User: The target sequence is: MNLKKSLTIETISLDLKGAAKDEILVEMVDLLMASGHIRDRDAVLRAIVEREKRMSTGMQNGIAIPHGKTDSVDCLVAALGIKRTGVDFGALDGLPSTIFVMTVSPDSRTGPYIQFLAAISRPLNDATIRTKILAATSREEVLQLLTS
The starting antibody Fv is: VH: EVQLQQSGPELVQPGASVKISCKTSGYTFTSLFMHWVKQSHGKSLEWIGGIRVRDGKTSYKQSFKDKATLTVDKSSSTAYMELNSLTSEDSAVYYCATWGGYYWGQGTLVTVSA VL: DILLTQSPAILSVSPGERVSFSCRASQSVEARLHWFQQRINGSPRLLIEYGSVLQSGIPSRFSGSGSGTDFTLTINSVESEDIADYYCQQFHSPPLTFGSGTKLEIK

Co-folded model of the target and the binder:
């Protein structure tokens, strides 16, 4: 999986402003819009929110992976956002989430999401890489850390 | 713009209880994890416990488990810490702080004396 | 409990000198360690987050390095306003713990 096909510097934010889970979800969807691949923002937002309601995507180690499926996109689109002060995302370890990776993919295809998740999980499971992402001063640095 | 405003100083007798408040503004209260910290005469900072505001789930340092009770009032965006059975060893400045120590209250001096 | 050992207890330096503060954790905290400044009668103030990230509004003379168990706070040219106590604090796992602090004095 080439992460650079789905995640670019335009869809990376070093400093999310949202102070609550719902605000983070909205802000991340708006970040996805910078990809230029989304026709219907509200359909994407509904898909993300509906999926999150079924089970929180807050993982361990400060990672959250909000995601959804909708035919409002033709391909997998991804965004990454950082909130260093943390937000309660209902994470498995009971701690705040600080790194958010949002994806949206077409309803008809599950393979691209699975491949994306496998590709991004390797760097995000590395404590050294997570530390460098949280300390990054440019979006290019974040993308390089994820793809090296 | 985020502010944590604590209640004022307390002068209390041994054996009494005190309840310290920490009012928040400039952040969504229900998304916070609020922590409480003791700083006594030696200037050591000691974590007392924390509370997840959304559902009130608490965690305490073992030595404070029977001393401190953490609660929240979502309607007033206020966190509370009650200290019971006060002794002179409880005399200290007490702080509220958000997770990670990004924002701190101004501190509340508690003095326990006869 | 994760013990944080700070050294030295007191740093006494002249203005313009470079100083370093040491914090050692008894087990890995990854990067979940912060550095705080506390001036007399003040609340702790966050200087360095996640071991190395300078907090907004903090002068660039402050920097942090390290991860895992060994962390360093550095002031590359000390100014009189830097007179304070400095604490490291881990937020990796409860109970959250602080170092005993290092007092910075200016000669």
């Amino acid at each position: 999986m080439n992460l650079k096909k789905s995640l670019t510097i335009e869809t990376i934010s070093l400093d999310l402003k949202g102070a609550a889970k719902d605000e983070i979800l909205v802000e991340m969807v708006d970040l996805l819009m910078a990809s230029g691949h989304i026709r219907d923002r509200d359909a994407v937002l509904r898909a993300i929110v509906e999926r999150e309601k079924r089970m929180s995507t807050g993982m361990q180690n400060g990672i959250a992976i909000p995601h959804g499926k909708t035919d409002s996109v033709d391909c997998l689109v991804a965004a990454l956002g950082i909130k260093r002060t943390g937000v309660d995302f209902g994470a498995l370890d009971g701690l705040p989430s600080t790194i958010f990776v949002m994806t949206v993919s077409p309803d008809s295809r599950t393979g691209p999401y699975i491949q994306f998740l496998a590709a991004i999980s390797r760097p995000l499971n590395d404590a050294t890489i997570r530390t460098k992402i949280l300390a990054a001063t440019s979006r290019e640095e974040v993308l390089q850390l994820l793809t090296s | 713009e985020v502010q944590l405003q604590q209640s004022g100083p307390e002068l209390v007798q041994p054996g009494a209880s005190v309840k310290i408040s920490c009012k928040t503004s400039g952040y969504t209260f229900t998304s916070l994890f609020m922590h409480w910290v003791k700083q006594s005469h030696g200037k050591s900072l000691e974590w007392i416990g924390g509370i997840r505001v959304r559902d009130g789930k608490t965690s305490y340092k073992q030595s404070f488990k029977d001393k401190a009770t953490l609660t929240v009032d979502k309607s007033s965006s206020t966190a509370y810490m009650e200290l019971n059975s006060l002794t002179s060893e409880d005399s200290a400045v007490y702080y509220c702080a958000t997770w990670g120590g990004y924002y701190w209250g101004q501190g509340t001096l508690v003095t326990v004396s006869a | 409990d994760i013990l944080l050992t700070q050294s030295p207890a007191i740093l006494s330096v002249s203005p313009g000198e470079r100083v370093s503060f040491s914090c050692r954790a008894s087990q890995s905290v990854e990067a979940r360690l912060h550095w705080f400044q506390q001036r007399i009668n003040g609340s702790p103030r966050l200087l360095i987050e996640y071991g190395s990230v300078l907090q907004s509004g903090i002068p660039s003379r402050f920097s942090g390095s390290g991860s895992g168990t060994d962390f360093t706070l550095t002031i590359n040219s000390v100014e009189s306003e830097d007179i304070a106590d400095y604490y490291c604090q881990q937020f990796h796992s409860p109970p959250l713990t602080f170092g005993s602090g290092t007092k910075l004095e200016i000669k």
Where does it sit on the target?

Reply: The target is PTS sugar transporter subunit IIA from Lentisphaerota bacterium, possibly just one domain of it. The heavy chain lies over target loops around Ala19, Arg84 to Asp88, and Gly94 to Thr98. The light chain meets target Arg84 and a helical face from Ala127 to Ala135.

All structures and outcomes here are computed rather than measured. H: and L: mark the antibody's heavy and light chains, and unprefixed residues are the target's. Numbering is sequential along each chain. Each mutant is built on and compared with the baseline, the best design so far.

User: Does L:R32Y improve predicted binding to the target?

Reply: No, it's predicted to be roughly neutral, so the baseline stays. In CDR-L1, L:Arg32 only grazes Asn61, and the tyrosine only grazes Thr131. Elsewhere, H:Arg52 comes to rest against Asp88. One marginal contact replaces another, which may be why so little changes.

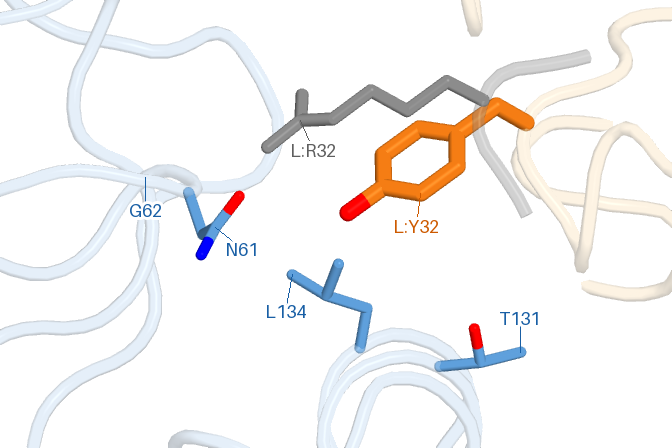
L:R32Y near target Asn61, Gly62, Thr131 and Leu134, with the old side chain gray, the new one orange and target residues blue. Dashes in these pictures mark polar contacts in a single prediction; only those that persist from model to model count as bonds in the text.

User: Classify the double mutant H:Y27I with L:A31S as affinity-enhancing, affinity-reducing or neutral.

Reply: Affinity-reducing, by prediction, and it is dropped. In the baseline, H:Tyr27 of CDR-H1 lies against Ala19, and L:Ala31 of CDR-L1 against Thr131. The mutant cannot be placed reliably on the target. Losing the aromatic ring or making a small nonpolar contact polar could each hurt, and their effects can't be separated.

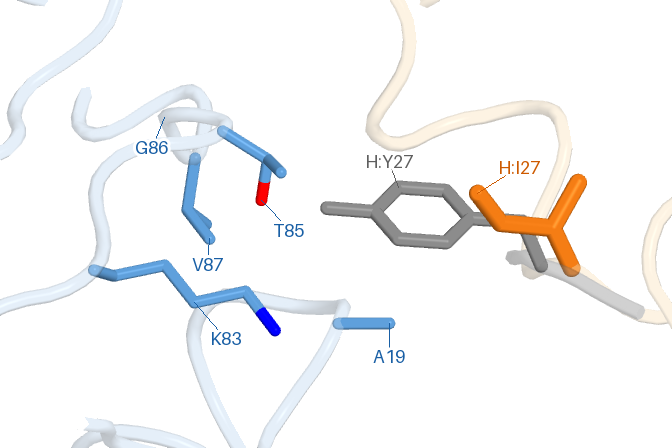
H:Y27I with target Ala19, Lys83, Thr85, Gly86 and Val87.

User: Predict the direction in which H:R54K shifts affinity.

Reply: Downward; affinity likely drops, so arginine stays. H:Arg54 in CDR-H2 leans on Asp88 and forms a salt bridge with it, while the lysine mutant has no dependable binding geometry. Lysine keeps the charge, so the longer reach and flat guanidinium group of arginine, well suited to a carboxylate, probably matter.

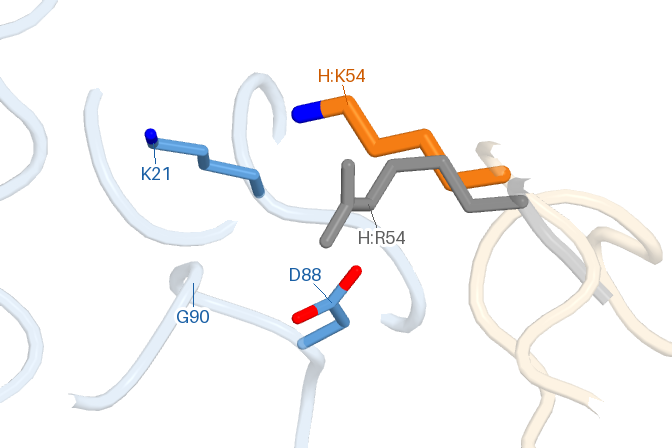
H:R54K with target Lys21, Asp88 and Gly90.

User: What does L:P95S do to the strength of the complex?

Reply: It is predicted to strengthen it, and this mutant becomes the baseline. Neither proline nor serine at this CDR-L3 position keeps a steady contact with the target. H:Arg52 gains contact with Asp88, but that also happens in the neutral L:R32Y mutant, so contacts don't explain the gain. Removing proline's backbone constraint may let the loop settle differently.

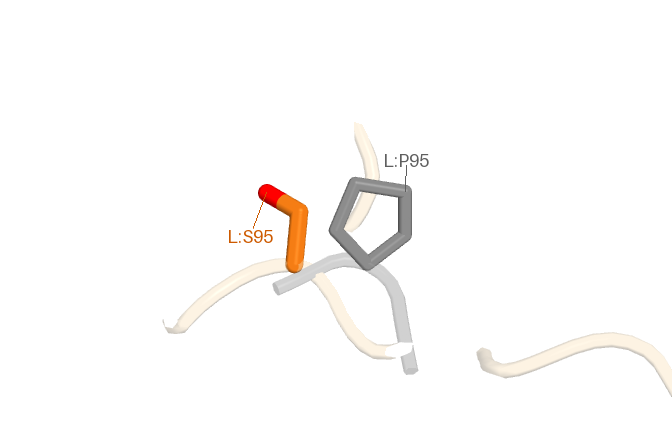
L:P95S, with no target residue close enough to be drawn.

User: Does binding survive H:W99G intact?

Reply: No, it is predicted to weaken greatly, and tryptophan stays. H:Trp99 in CDR-H3 spreads its ring across Thr85, Pro96 and Thr98. With glycine, no trustworthy arrangement of the complex emerges. The indole probably supplies a central packing surface, which a residue without a side chain cannot replace.

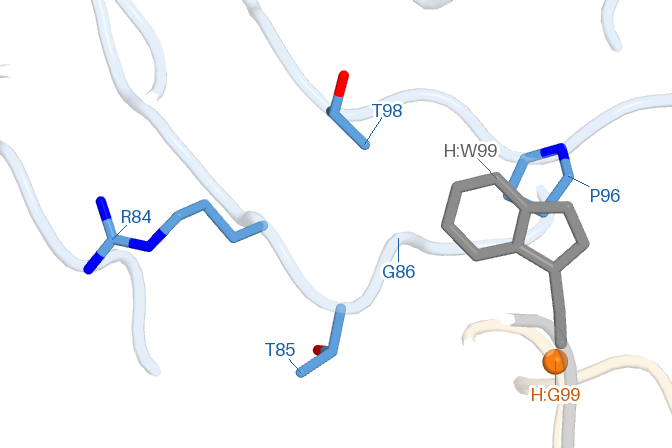
H:W99G laid onto the baseline's pose, with target Arg84, Thr85, Gly86, Pro96 and Thr98.

User: Does H:R54K improve binding now that the baseline carries L:Ser95?

Reply: No, it makes predicted binding much worse and is discarded again. H:Arg54 still forms its salt bridge with Asp88 in this baseline, and the lysine mutant's placement is again uncertain. The same direction in both backgrounds suggests that positive charge alone is not enough here.

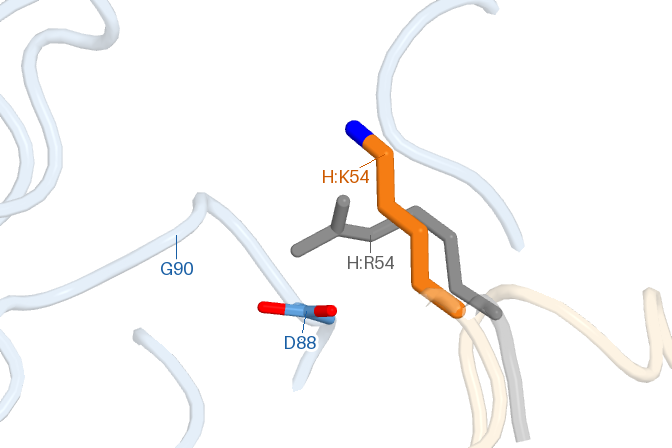
H:R54K with target Asp88 and Gly90.

User: How would you classify H:F33V: enhancing, reducing or neutral?

Reply: Strongly affinity-reducing in the prediction, so the baseline stands. H:Phe33 in CDR-H1 nestles against Asp88, Gly94, Leu95 and Pro96, whereas the valine mutant has no reliable docked position. Valine is also hydrophobic, but it is short and branched, and probably cannot span this stretch of loop as a flat ring does.

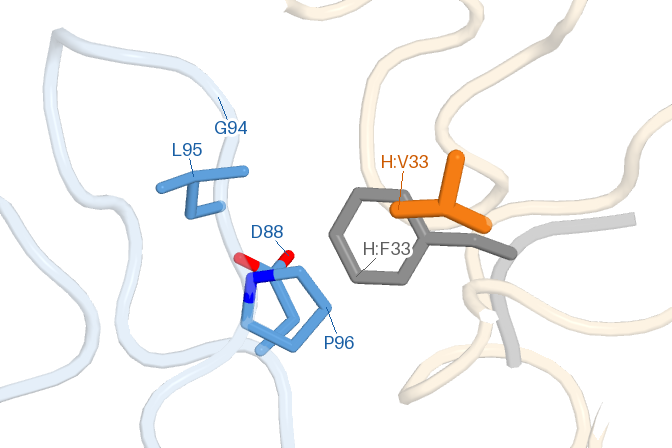
H:F33V with target Asp88, Gly94, Leu95 and Pro96.

User: In which direction is H:S31G expected to shift affinity?

Reply: Sharply upward, by prediction, and it joins the baseline. H:Ser31 in CDR-H1 hydrogen-bonds to the backbone of Ala19 and touches Ala20. Glycine gives these up and makes a backbone-to-backbone hydrogen bond with Asp88. Nearby, H:Tyr27 gains a hydrogen bond to Lys83, H:Thr28 gains one to Glu23, and H:Trp99 reaches Gly86. Glycine's small size and flexibility plausibly let the whole loop seat more closely.

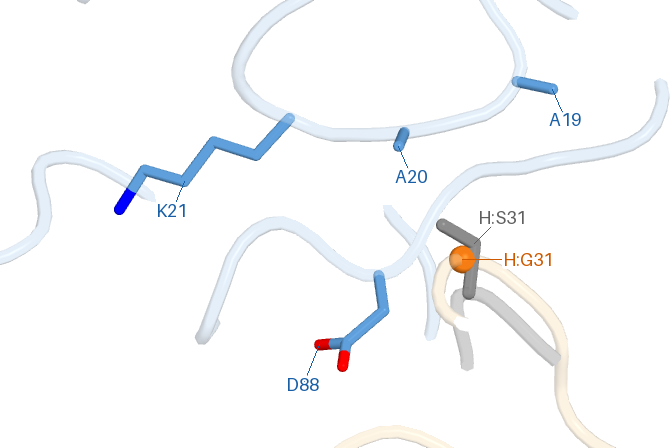
H:S31G with target Ala19, Ala20, Lys21 and Asp88.

User: What do L:R32Y and L:P94L together do to the strength of the complex?

Reply: They strengthen it in the prediction, and both are carried forward. L:Arg32 only brushes Asn61 and Gly62, while the tyrosine now rests on Leu134, a suitable nonpolar partner for its ring. In CDR-L3, L:Leu94 contacts target Leu95, as the proline did. H:Phe33 loses its contact with Gly94. L:R32Y alone is neutral on the starting design, but the background has changed, so neither mutation can take sole credit.

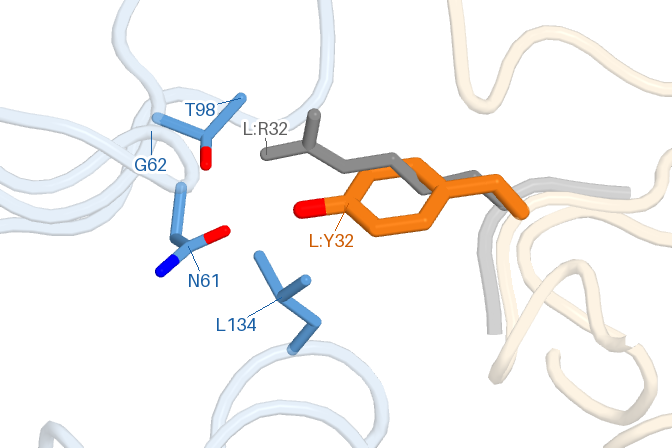
L:R32Y with target Asn61, Gly62, Thr98 and Leu134.

User: Does binding survive L:Q55A intact?

Reply: Yes, it is predicted to stay about the same, and the baseline keeps glutamine. Neither residue at this CDR-L2 position makes a lasting contact with the target, so trimming the side chain appears to remove nothing the interface uses.

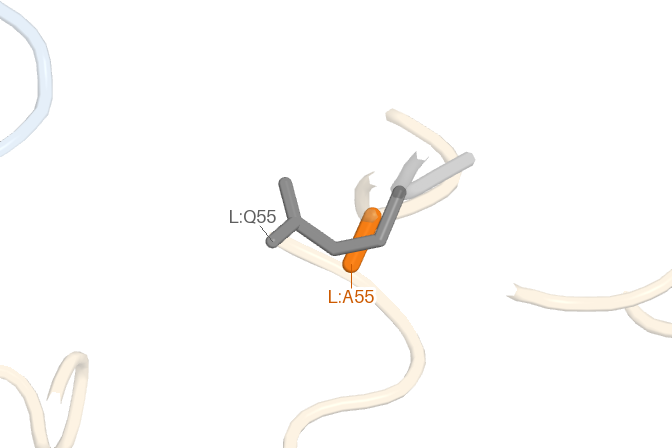
L:Q55A, with no target residue near enough to show.

User: Does L:Y50Q improve binding to the target?

Reply: No, it makes predicted binding much worse and is not kept. L:Tyr50 in CDR-L2 hydrogen-bonds to the backbone of Arg84 and presses against both Arg84 and Leu134. Glutamine only skims them, and the antibody shifts on the target. The hydrogen bonds from H:Tyr27 to Lys83 and from H:Gly31 to Asp88 disappear, as does the contact of H:Trp99 with Gly86. The tyrosine seems to brace the whole arrangement by bridging the target's loop and helix.

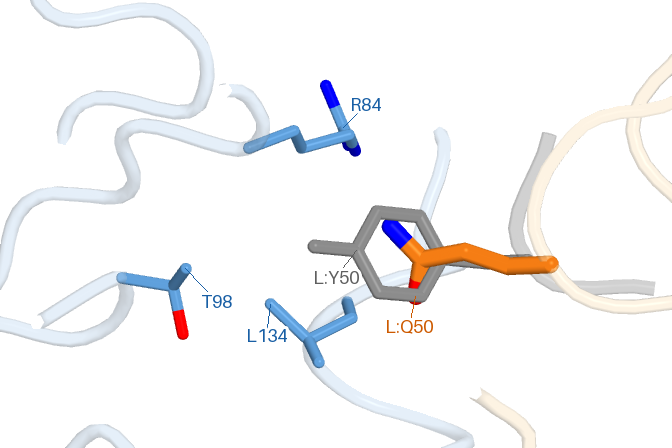
L:Y50Q with target Arg84, Thr98 and Leu134.

User: Classify H:W99G combined with L:Y32S as affinity-enhancing, affinity-reducing or neutral.

Reply: Predicted to be strongly affinity-reducing, so neither is adopted. The baseline has H:Trp99 covering Thr85, Gly86, Pro96 and Thr98, and L:Tyr32 against Leu134. With both rings gone, the complex cannot be modelled with confidence. H:W99G alone is very damaging on an earlier baseline and could account for this, leaving the cost of the serine unknown.

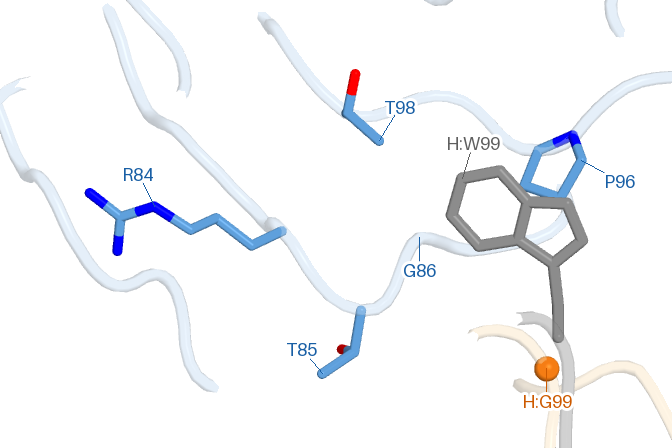
H:W99G overlaid on the baseline's pose, with target Arg84, Thr85, Gly86, Pro96 and Thr98.

User: Predict which way L:E30T shifts affinity.

Reply: Downward; affinity likely falls, and glutamate stays. L:Glu30 in CDR-L1 touches Ala127 and, in this baseline, forms a salt bridge with Arg130. Threonine keeps the Ala127 contact but is shorter and uncharged, so the lost salt bridge is the likely cause.

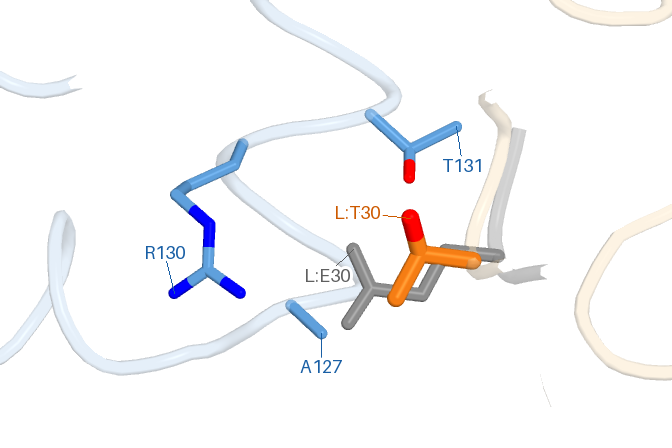
L:E30T with target Ala127, Arg130 and Thr131.

User: What does H:F33I with L:E49N do to the strength of the complex?

Reply: It is predicted to weaken it greatly, leaving the baseline unchanged. H:Phe33 sits against Asp88, Leu95 and Pro96. The framework residue L:Glu49, which forms a salt bridge with Arg84 in the starting design, now only grazes it. The mutant has no dependable placement. Another branched residue in place of the ring echoes H:F33V, though the loss of the glutamate may contribute too.

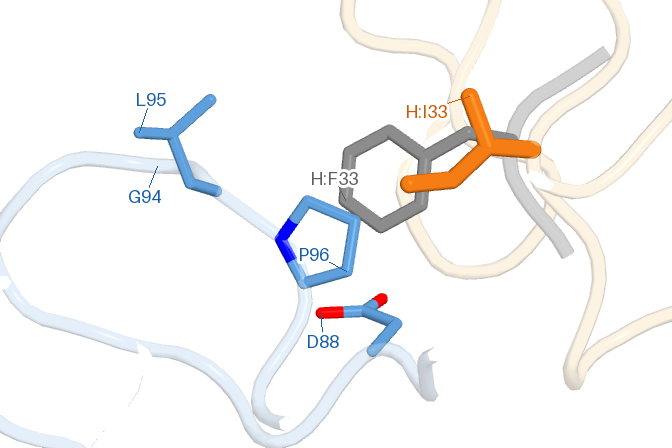
H:F33I laid onto the baseline's pose, with target Asp88, Gly94, Leu95 and Pro96.

User: Does binding survive L:G51A with L:S95P intact?

Reply: No, predicted binding weakens greatly, and the pair is set aside. Neither position, in CDR-L2 and CDR-L3 respectively, holds a steady target contact before or after. Yet H:Tyr27 loses its hydrogen bond to Lys83 and L:Leu94 leaves target Leu95, while H:Phe33 regains Gly94 and L:Tyr32 picks up Thr131. This suggests an indirect effect through loop shape. Restoring proline undoes an earlier gain, but the alanine may also be responsible.

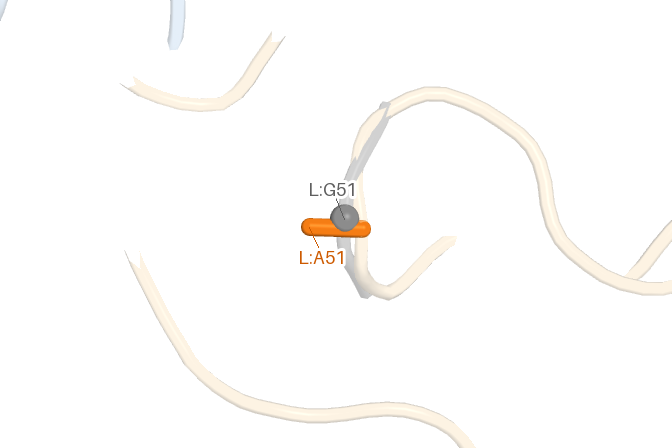
L:G51A, with no target residue within drawing distance.

User: Which design is best overall?

Reply: The one carrying H:S31G, L:R32Y, L:P94L and L:P95S. It is predicted to bind far better than the starting design, and its interface is modelled with confidence.
Its sequence is: VH: EVQLQQSGPELVQPGASVKISCKTSGYTFTGLFMHWVKQSHGKSLEWIGGIRVRDGKTSYKQSFKDKATLTVDKSSSTAYMELNSLTSEDSAVYYCATWGGYYWGQGTLVTVSA VL: DILLTQSPAILSVSPGERVSFSCRASQSVEAYLHWFQQRINGSPRLLIEYGSVLQSGIPSRFSGSGSGTDFTLTINSVESEDIADYYCQQFHSLSLTFGSGTKLEIK

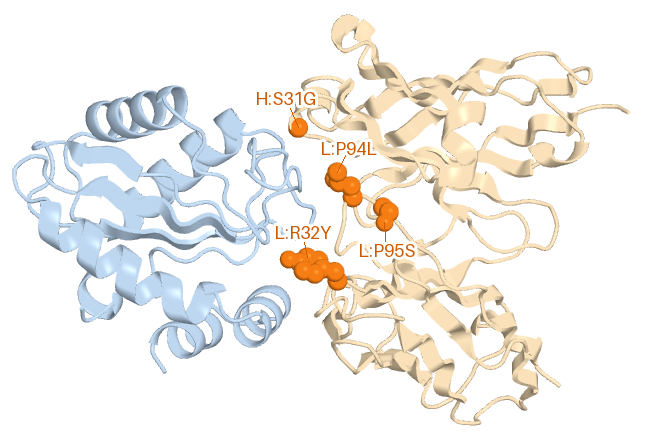
The whole final complex, with the target pale blue, the antibody pale orange and the side chains that differ from the start as orange spheres.

User: What does this target want from a binder?

Reply: The predictions favor large aromatic side chains at the center: H:Trp99 over Thr85 and Pro96, H:Phe33 against Leu95 and Pro96, and L:Tyr50 bridging Arg84 and Leu134. H:Tyr102 also hydrogen-bonds to the Arg84 backbone, though no mutant tests it. Around these, they favor well-matched charges, with H:Arg54 facing Asp88 and L:Glu30 facing Arg130.

They also favor glycine at H:31, whose backbone meets Asp88, and serine over proline at L:95. L:Tyr32 and L:Leu94 are supported as a pair, adding up to nonpolar contact with Leu134 and Leu95, while L:55 tolerates alanine.

The changes to avoid are replacing the central rings with smaller or nonaromatic side chains, substituting lysine for H:Arg54, and removing the charge at L:30. Positions without target contacts also need care, since changing them can still alter predicted binding.